An exposed strand edge, a helix bearing several charges and a rim of partly acidic loops made this site a mixed problem of backbone pairing, packing and electrostatics. The target was an Asp23/Gls24 family envelope stress response protein from Bacillota, and the binder an antibody Fv. Every structure and binding outcome here was a computational prediction, not an experimental measurement.

Target: MADYIYIKNYSRSGEIGISRRVFEQIVSDAVSRVSGASISPTTAKKMPFNLNSPIKIFFRIDGSVEIKISIILKKGVNSDKVCLAIQEEVARSITAYTESVPFQIELKVASFA

Starting design: VH: QVQLVQSGAEVKKPGSSVKVSCKASGGSFRLLRESWVRQAPGQGLEWMGWIWSFFNRPNYAQKFQGRVIITADESSNTAYMELNSLKSEDTAVYYCAKSPNEHTPRKLTIGIGKLSIWGQGTMVTVSS VL: DIVLTQTPLSLPVSLGDQASISCRSSQSLLADGSIIRLHWYLQKPGQSPKLLIYKASERASGVPDRFSGSGSGTDFTLKISRVEAEDLGVYFCSQSRFLRPATFGAGTKLELK

Predicted structure:
């Protein structure tokens, strides 16, 4: 299980690792900049397999990153427009921190609030 | 099923400009990253640049910096490549090409830069 | 920039022959772990290039299994186990190691003796 992805540091010789936790923060901050949506809260209920995280980051064997985000949309918004805006902002933020890492974003609308 | 259809052949004089269009059709496939590649007669493939439509941010090969302008119009699913100050050595077939990124309101995939969808090519001839 | 050197530039064959084409990169194409961003294209006369192999060894959709790719780091090979008439044309290797512009090899013309 990989806990980091490694990127070439343009200003240093070698590579820098980005932890899953830092990656989650980058994604969370990006979503927060999109009006009409928020990240689903972590459930307070106990879960058998600790499946309560609203942001899931998988570092795949081929070096790509899979990103799954559970969101809450405001009632009355155009859900497709807001979801596309989230994708754009998350993609922009990830690209700013990584140059060449392939990634996939998958959104789940958990509820409307 | 997704096709890239380019504008027709052009004959230009040295010093002028050409603007080639590339329209995506045959699905709801949005432009995310479009690449431009040219091929002079009898020669190999030469990368010119690409654009990320989300960022409206082109990236150009150093050879073309200052002469090429790549733009995209998301509403019409059309990308454009404009090459200025044409010279005879710019005579070539110009291709648009893209990676097949999956892009729906719920899913976005940014791939590895393979070019699996190519336009038919646009012959641009620069002669006096 | 990354230079790709293809050999041979011309490869005359008889139908049914095995063919082998080499692509050598001036820099390693192993970035960010195990992702190899080396791809092969076939351009038949009068046609646009078509993707044949991606990630050094993965066949694109609809590509026959007589085509195989291999290699790592800087040395890559495309093999055709039994050349058919439809395989004739120019083969290009290409790299997409970073989000910077791709580069192409000069091409290898596979042609009948």
């Amino acid at each position: 299980m990989a806990d980091y992805i490694y990127i070439k540091n343009y200003s240093r010789s070698g590579e820098i690792g980005i932890s899953r936790r830092v990656f989650e923060q980058i994604v969370s901050d990006a979503v927060s900049r999109v009006s009409g949506a928020s990240i689903s809260p972590t459930t307070a209920k106990k879960m058998p397999f600790n499946l309560n995280s609203p942001i899931k980051i998988f570092f795949r064997i081929d070096g790509s990153v899979e990103i799954k985000i559970s969101i809450i949309l405001k009632k009355g918004v155009n859900s497709d427009k807001v979801c596309l805006a989230i994708q754009e902002e998350v993609a922009r933020s990830i690209t700013a921190y990584t140059e060449s890492v392939p990634f996939q974003i998958e959104l789940k609308v958990a509820s409307f609030a | 099923q997704v096709q890239l259809v380019q504008s027709g052949a052009e004959v230009k004089k040295p010093g002028s400009s050409v603007k080639v269009s590339c329209k995506a059709s045959g699905g709801s496939f949005r432009l995310l990253r479009e690449s431009w590649v040219r091929q002079a007669p009898g020669q190999g493939l030469e990368w010119m640049g690409w654009i990320w439509s989300f960022f409206n941010r082109p990236n150009y090969a150093q050879k073309f910096q200052g002469r090429v302008i790549i733009t995209a119009d998301e509403s019409s699913n059309t990308a454009y490549m404009e090459l200025n100050s044409l010279k005879s050595e710019d005579t070539a077939v110009y291709y648009c090409a893209k990676s097949p990124n999956e892009h729906t309101p719920r899913k976005l995939t940014i791939g590895i830069g393979k070019l699996s969808i190519w336009g038919q090519g646009t012959m641009v001839t620069v002669s006096s | 920039d990354i230079v790709l050197t293809q050999t041979p530039l011309s490869l005359p064959v008889s139908l049914g022959d095995q063919a082998s084409i080499s692509c050598r990169s001036s820099q390693s194409l192993l970035a960010d772990g195990s992702i190899i961003r080396l791809h092969w294209y076939l351009q038949k006369p009068g046609q646009s290039p078509k993707l044949l192999i991606y990630k050094a060894s993965e066949r694109a959709s609809g590509v026959p299994d007589r085509f195989s790719g291999s290699g790592s780091g800087t040395d890559f090979t495309l093999k055709i186990s039994r050349v058919e008439a439809e395989d004739l044309g120019v083969y290009f290797c290409s790299q997409s190691r970073f989000l910077r512009p791709a580069t192409f090899g000069a091409g290898t013309k596979l042609e009948l003796k």

Binder residues carry HC or LC for the heavy or light chain, and unprefixed residues are the target's. Numbering is sequential along each chain, not by an antibody scheme. At the start, CDR-H3 paired its backbone with strand residues F103, I105 and L107, CDR-H2 lay against the helix, and the light chain met the loops.

The first step combined HC L108R and LC R100S. The leucine had packed against Q87 and I105, and the arginine had formed a salt bridge with E99. The calculation strongly disfavored the pair, and no reliable binding geometry emerged. Burying a charge and removing a salt bridge may both have contributed.

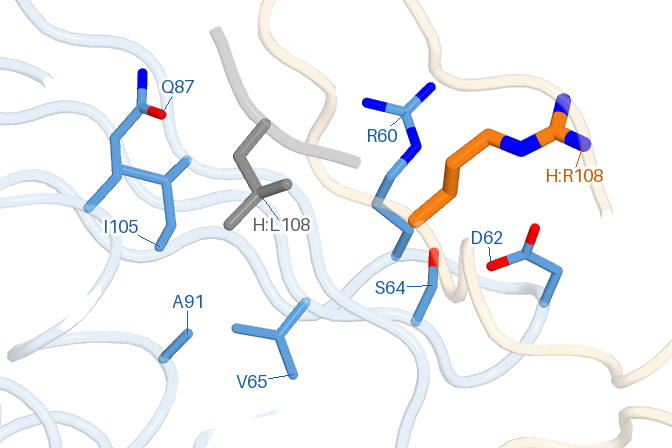
HC L108R is overlaid on the earlier pose near Q87, A91 and I105, with the old side chain gray, the new orange and target residues blue. The close-ups each come from a single predicted structure, whose polar contacts are dashed; a bond that most other predictions lack is treated as absent in the text.

HC L108F changed the same leucine, together with LC R37L and LC L99G. LC R37 had contacted P102 and the S100 backbone, and LC L99 had rested against E99 and S100. The modelled interface deteriorated. The binder could not be placed with confidence, so crowding by the ring could not be separated from lost loop contacts.

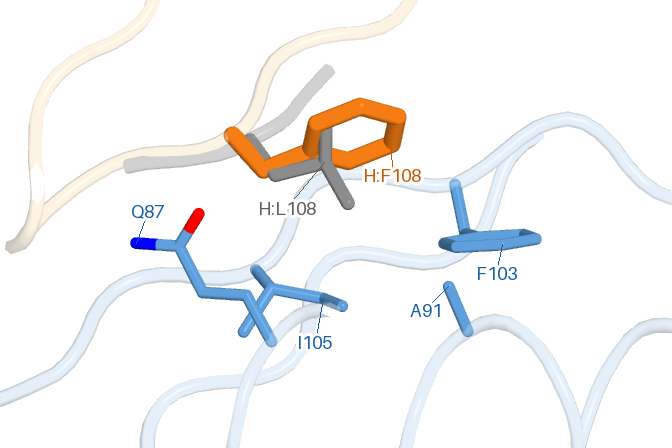
HC L108F is shown with Q87, A91, F103 and I105.

HC H103R replaced a histidine that rested on L84 and hydrogen-bonded to Q87. This mutation was predicted to stabilize the complex and was carried forward. Arginine kept those contacts, bonded to the L84 backbone and formed a salt bridge with E88, which also gained one with HC R30. The new side chain's reach and charge probably suited this acidic stretch of helix.

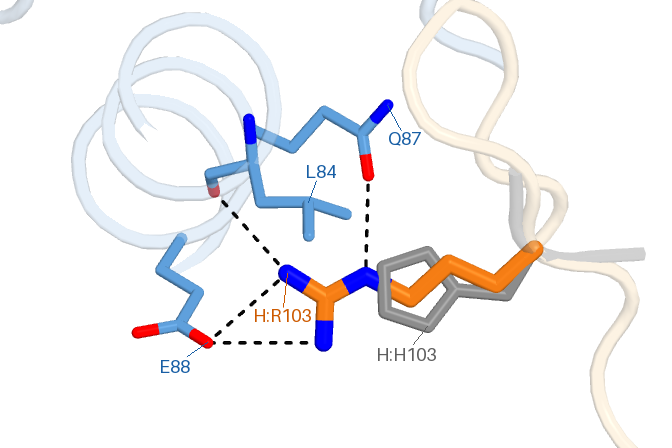
HC H103R is shown with L84, Q87 and E88.

In CDR-L1, LC G33M gave a side chain to a glycine that grazed I61, D62 and G63. The modelled interface was essentially unchanged, and glycine stayed. Methionine reached I5, apparently to little net benefit.

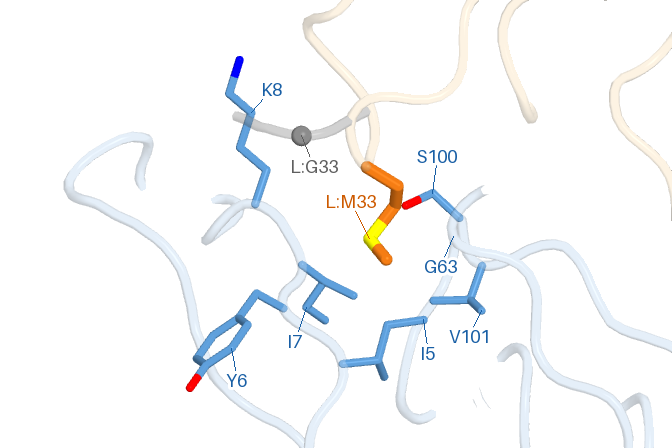
LC G33M appears near I5, Y6 and G63, with the old binder overlaid on the new pose.

HC W52S removed a CDR-H2 tryptophan that lay against T95. The calculation disfavored it relative to the best design so far. Serine made no lasting contact and both E88 salt bridges disappeared, suggesting that the ring also supported neighboring loops.

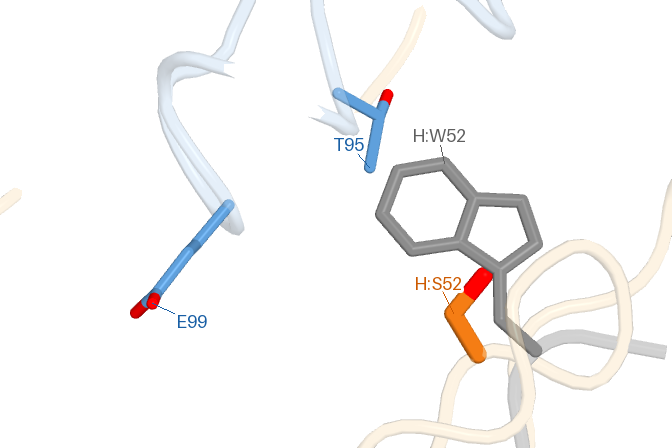
HC W52S is shown with T95 and E99.

The next step joined HC F55L, HC R106Y and LC D32S. Phenylalanine had covered A91, R92 and T95; arginine had bridged to D80 and touched C83 and L107; aspartate had sat near E15. The modelled interface improved greatly, and all three were kept. Leucine met E88 and R92, tyrosine retained C83 packing and L107 backbone pairing, and serine touched I5 and bonded to the Y6 backbone. HC R57 also gained hydrogen bonds to the helix. Relief of repulsion from E15 plausibly helped, but no mutation was isolated.

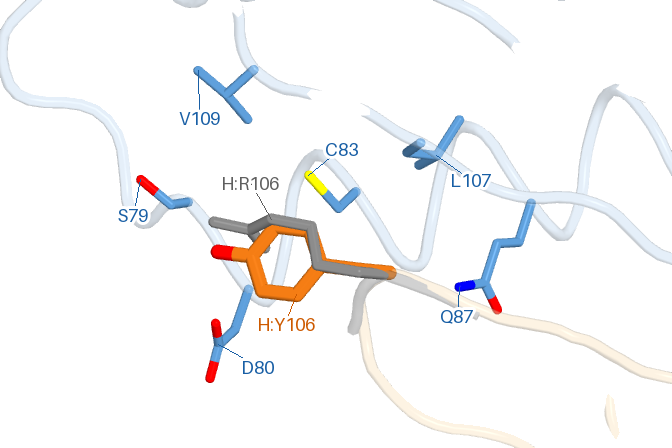
HC R106Y is shown with D80, C83 and L107.

HC W52I and HC R57L changed two residues packed against T95, the arginine also bonding to T95 and the R92 backbone. Together they were predicted to destabilize the complex. Both replacements still touched T95, but the hydrogen bonds were gone, so aliphatic packing alone seemed insufficient.

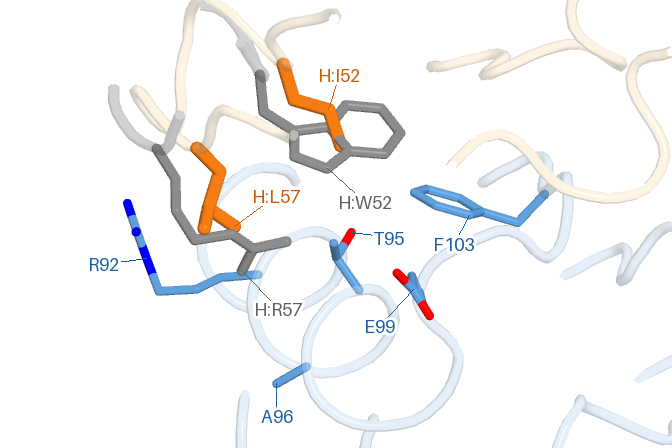
HC W52I and HC R57L are shown with R92, T95 and A96.

LC S32D and LC R37E replaced the serine contacting I5 and Y6 and an arginine contacting P102 and the S100 backbone. The modelled interface deteriorated sharply. Neither acid held a steady contact, perhaps because E15 and E99 repelled them.

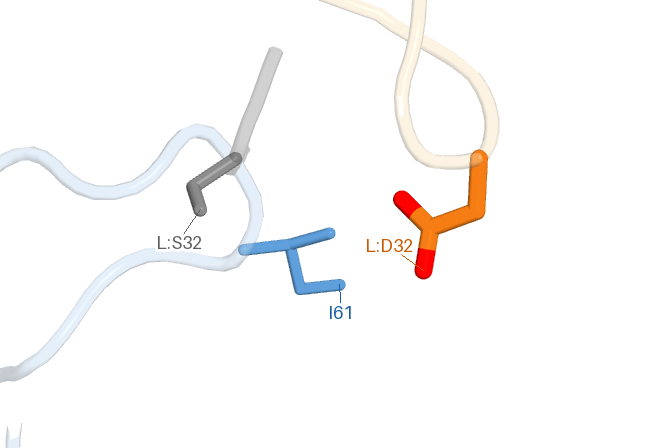
LC S32D appears near I61, with the old binder overlaid on the new pose.

HC R103E and LC R100S exchanged the arginines that bridged to E88 and E99, respectively. This step was heavily disfavored by the calculation. Glutamate kept only L84 packing, serine scarcely reached E99, and HC R57 lost its helix hydrogen bonds. Poorer charge complementarity was the likely cause.

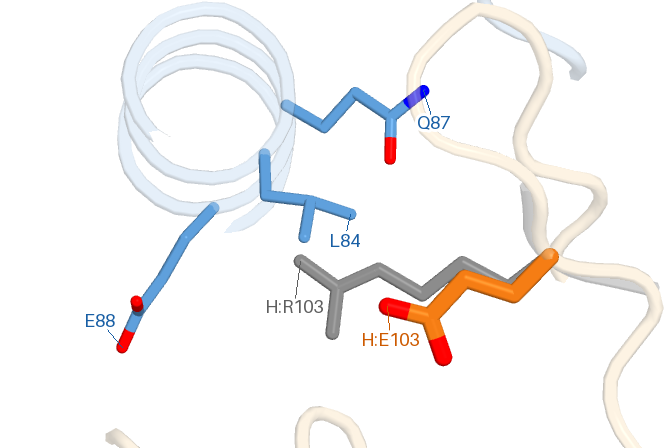
HC R103E is shown with L84, Q87 and E88.

Next came HC Y106R, HC I112E and LC S96D, where tyrosine had leaned on C83, isoleucine on P102, and serine only lightly on S100. A large destabilization of the complex was predicted. Arginine kept the L107 pairing without regaining the D80 salt bridge, glutamate only brushed P102, and aspartate found no stable partner. Since arginine had been accommodated earlier, the new acids may have shared the blame.

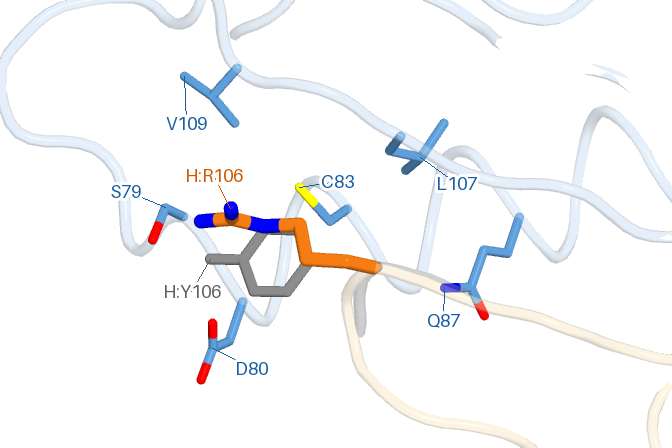
HC Y106R is shown with D80, C83 and L107.

HC T109V and HC G111I altered CDR-H3 residues that only skimmed the target, threonine at F103 and Q104 and glycine at P102. The calculation favored the pair, making this the best design so far. Valine packed against Q104 and HC I112 gained S100, while the new isoleucine remained peripheral. These hydrophobic, beta-branched residues may have steadied the loop's extended shape.

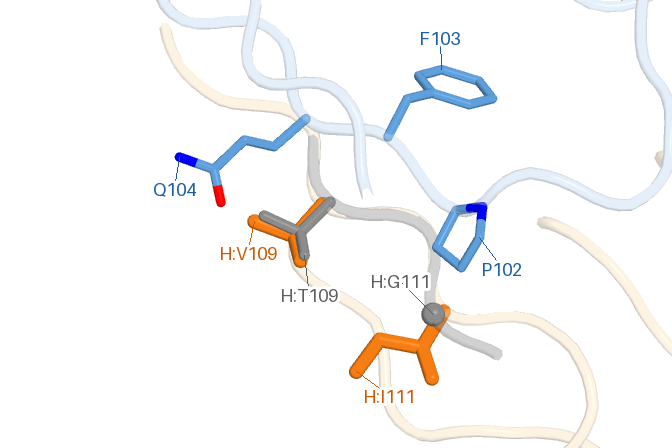
HC T109V and HC G111I are shown with P102, F103 and Q104.

HC K107Y, HC V109W and LC S32V followed. Lysine had grazed Q87, Q104 and I105, valine had met Q104, and serine had contacted I5 and Y6. The modelled interface deteriorated severely. The binder adopted a different pose, with tyrosine on F112, tryptophan around D80 and C83, and the new valine on F58. Backbone pairing shifted along the strand, possibly to accommodate the large rings.

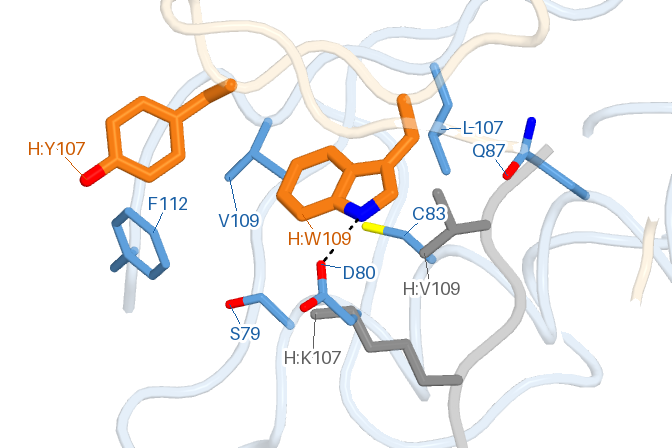
HC V109W and HC K107Y appear near D80, C83, L107 and F112, with the old binder overlaid on the new pose.

HC R33T and HC L55K changed a CDR-H1 arginine at the fringe of E99 and the leucine against E88 and R92. They were predicted to destabilize the complex substantially. Lysine bonded to T95 and the R92 backbone while HC R57 lost its hold on T95, suggesting competition between neighboring positive side chains.

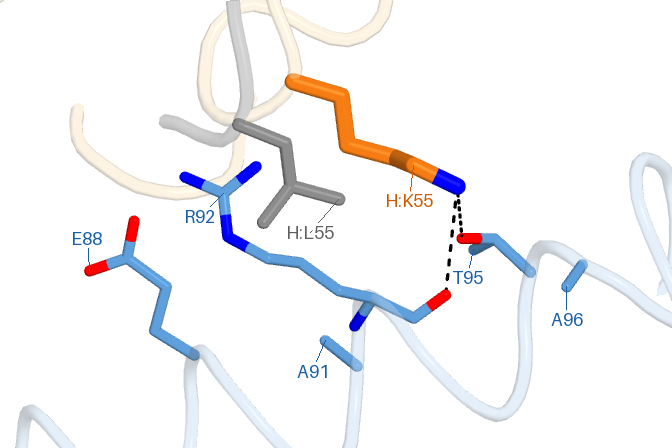
HC L55K is shown with E88, R92 and T95.

HC Y106L replaced the tyrosine, which now hydrogen-bonded to D80 besides touching C83. The calculation had no clear preference, so tyrosine remained. Leucine packed against L107 and preserved the backbone pairing, while HC F54 and HC R103 gained E88 contacts. The aromatic ring therefore seemed replaceable.

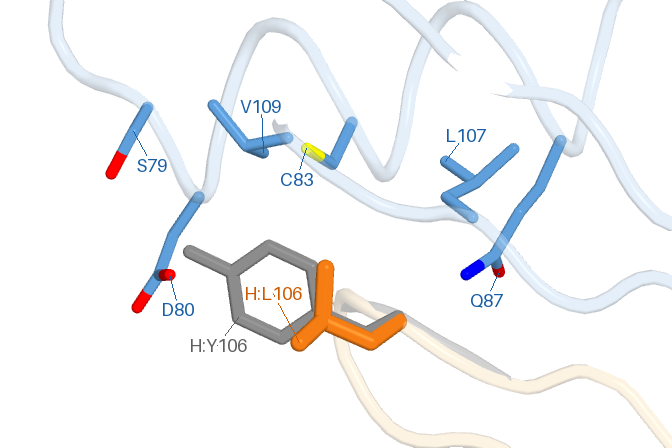
HC Y106L is shown with D80, C83 and L107.

Another step combined HC R57L, HC P105K and HC I110F, at residues contacting T95, D80 and F103, respectively. It was strongly disfavored by the calculation. Lysine gained a D80 salt bridge and phenylalanine kept the F103 contacts, but leucine left T95 and HC Y106 lost its D80 bond. Those losses, or the loss of proline's rigidity, may have outweighed the gains.

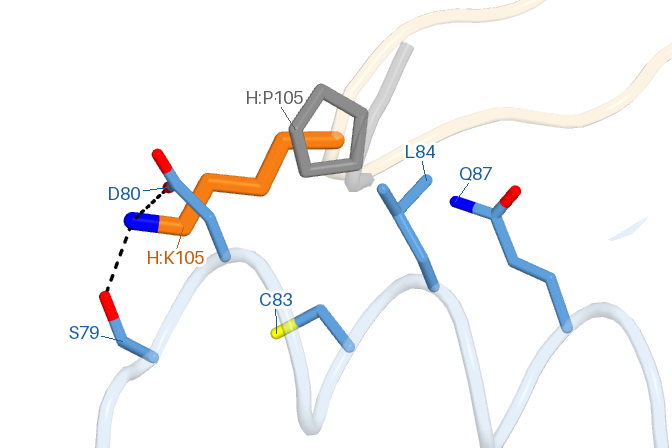
HC P105K is shown with S79, D80 and C83.

HC Y106E, LC S32Y and LC R97D replaced the tyrosine at D80 and C83, the serine bonded to Y6, and an arginine bridging to E15. The modelled interface deteriorated markedly. Glutamate kept only backbone pairing, the new tyrosine packed without the Y6 hydrogen bond, and aspartate lost the salt bridge. Acids near D80 and E15 probably introduced repulsion.

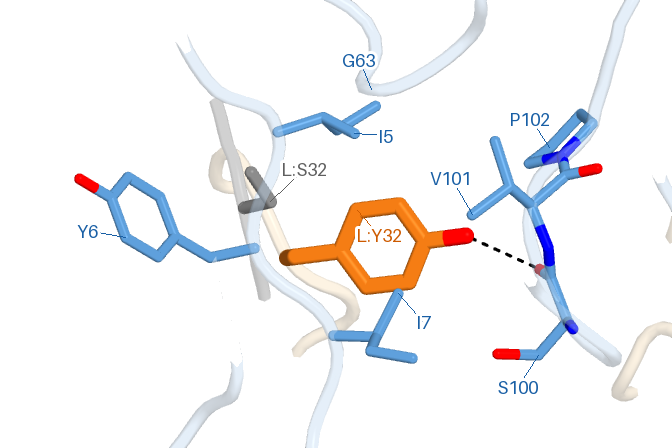
LC S32Y is shown with I5, Y6 and G63.

The best design overall carried HC F55L, HC H103R, HC R106Y, HC T109V, HC G111I and LC D32S. The calculation strongly favored it over the start, and its interface was confidently predicted.

Final design: VH: QVQLVQSGAEVKKPGSSVKVSCKASGGSFRLLRESWVRQAPGQGLEWMGWIWSFLNRPNYAQKFQGRVIITADESSNTAYMELNSLKSEDTAVYYCAKSPNERTPYKLVIIIGKLSIWGQGTMVTVSS VL: DIVLTQTPLSLPVSLGDQASISCRSSQSLLASGSIIRLHWYLQKPGQSPKLLIYKASERASGVPDRFSGSGSGTDFTLKISRVEAEDLGVYFCSQSRFLRPATFGAGTKLELK

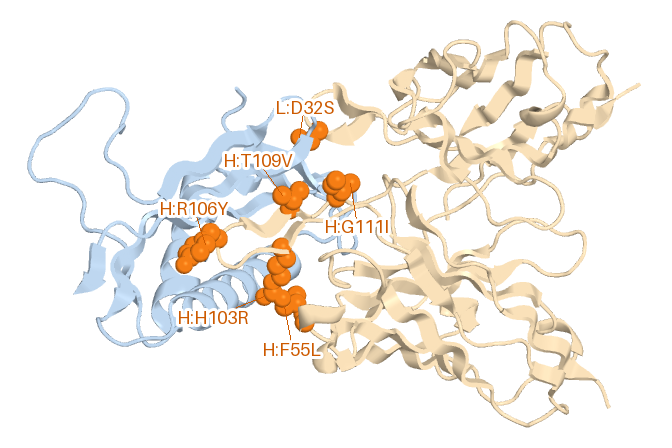
The final complex is shown with the target pale blue, the binder pale orange and the mutated side chains as orange spheres.

The predictions favored a CDR-H3 paired with the target strand through the backbones of HC Y106, HC L108 and HC I110, with leucine a comparable alternative at HC 106 and hydrophobic, beta-branched residues at HC 109, HC 111 and HC 112. Along the helix, they favored a long, positive hydrogen-bond donor at HC 103, although its E88 salt bridge was absent from the final model, and a large ring at HC 52. Support for leucine at HC 55, arginine at HC 57, a small polar residue at LC 32, and arginines at LC 97 and LC 100 facing E15 and E99 came only from combined mutations, as did most of the strand preferences. The calculation disfavored combinations that put acids near the target's acids, placed charge or a ring at HC 108, loaded HC 107 and HC 109 with aromatics, or broke the hydrogen bonds of HC R57.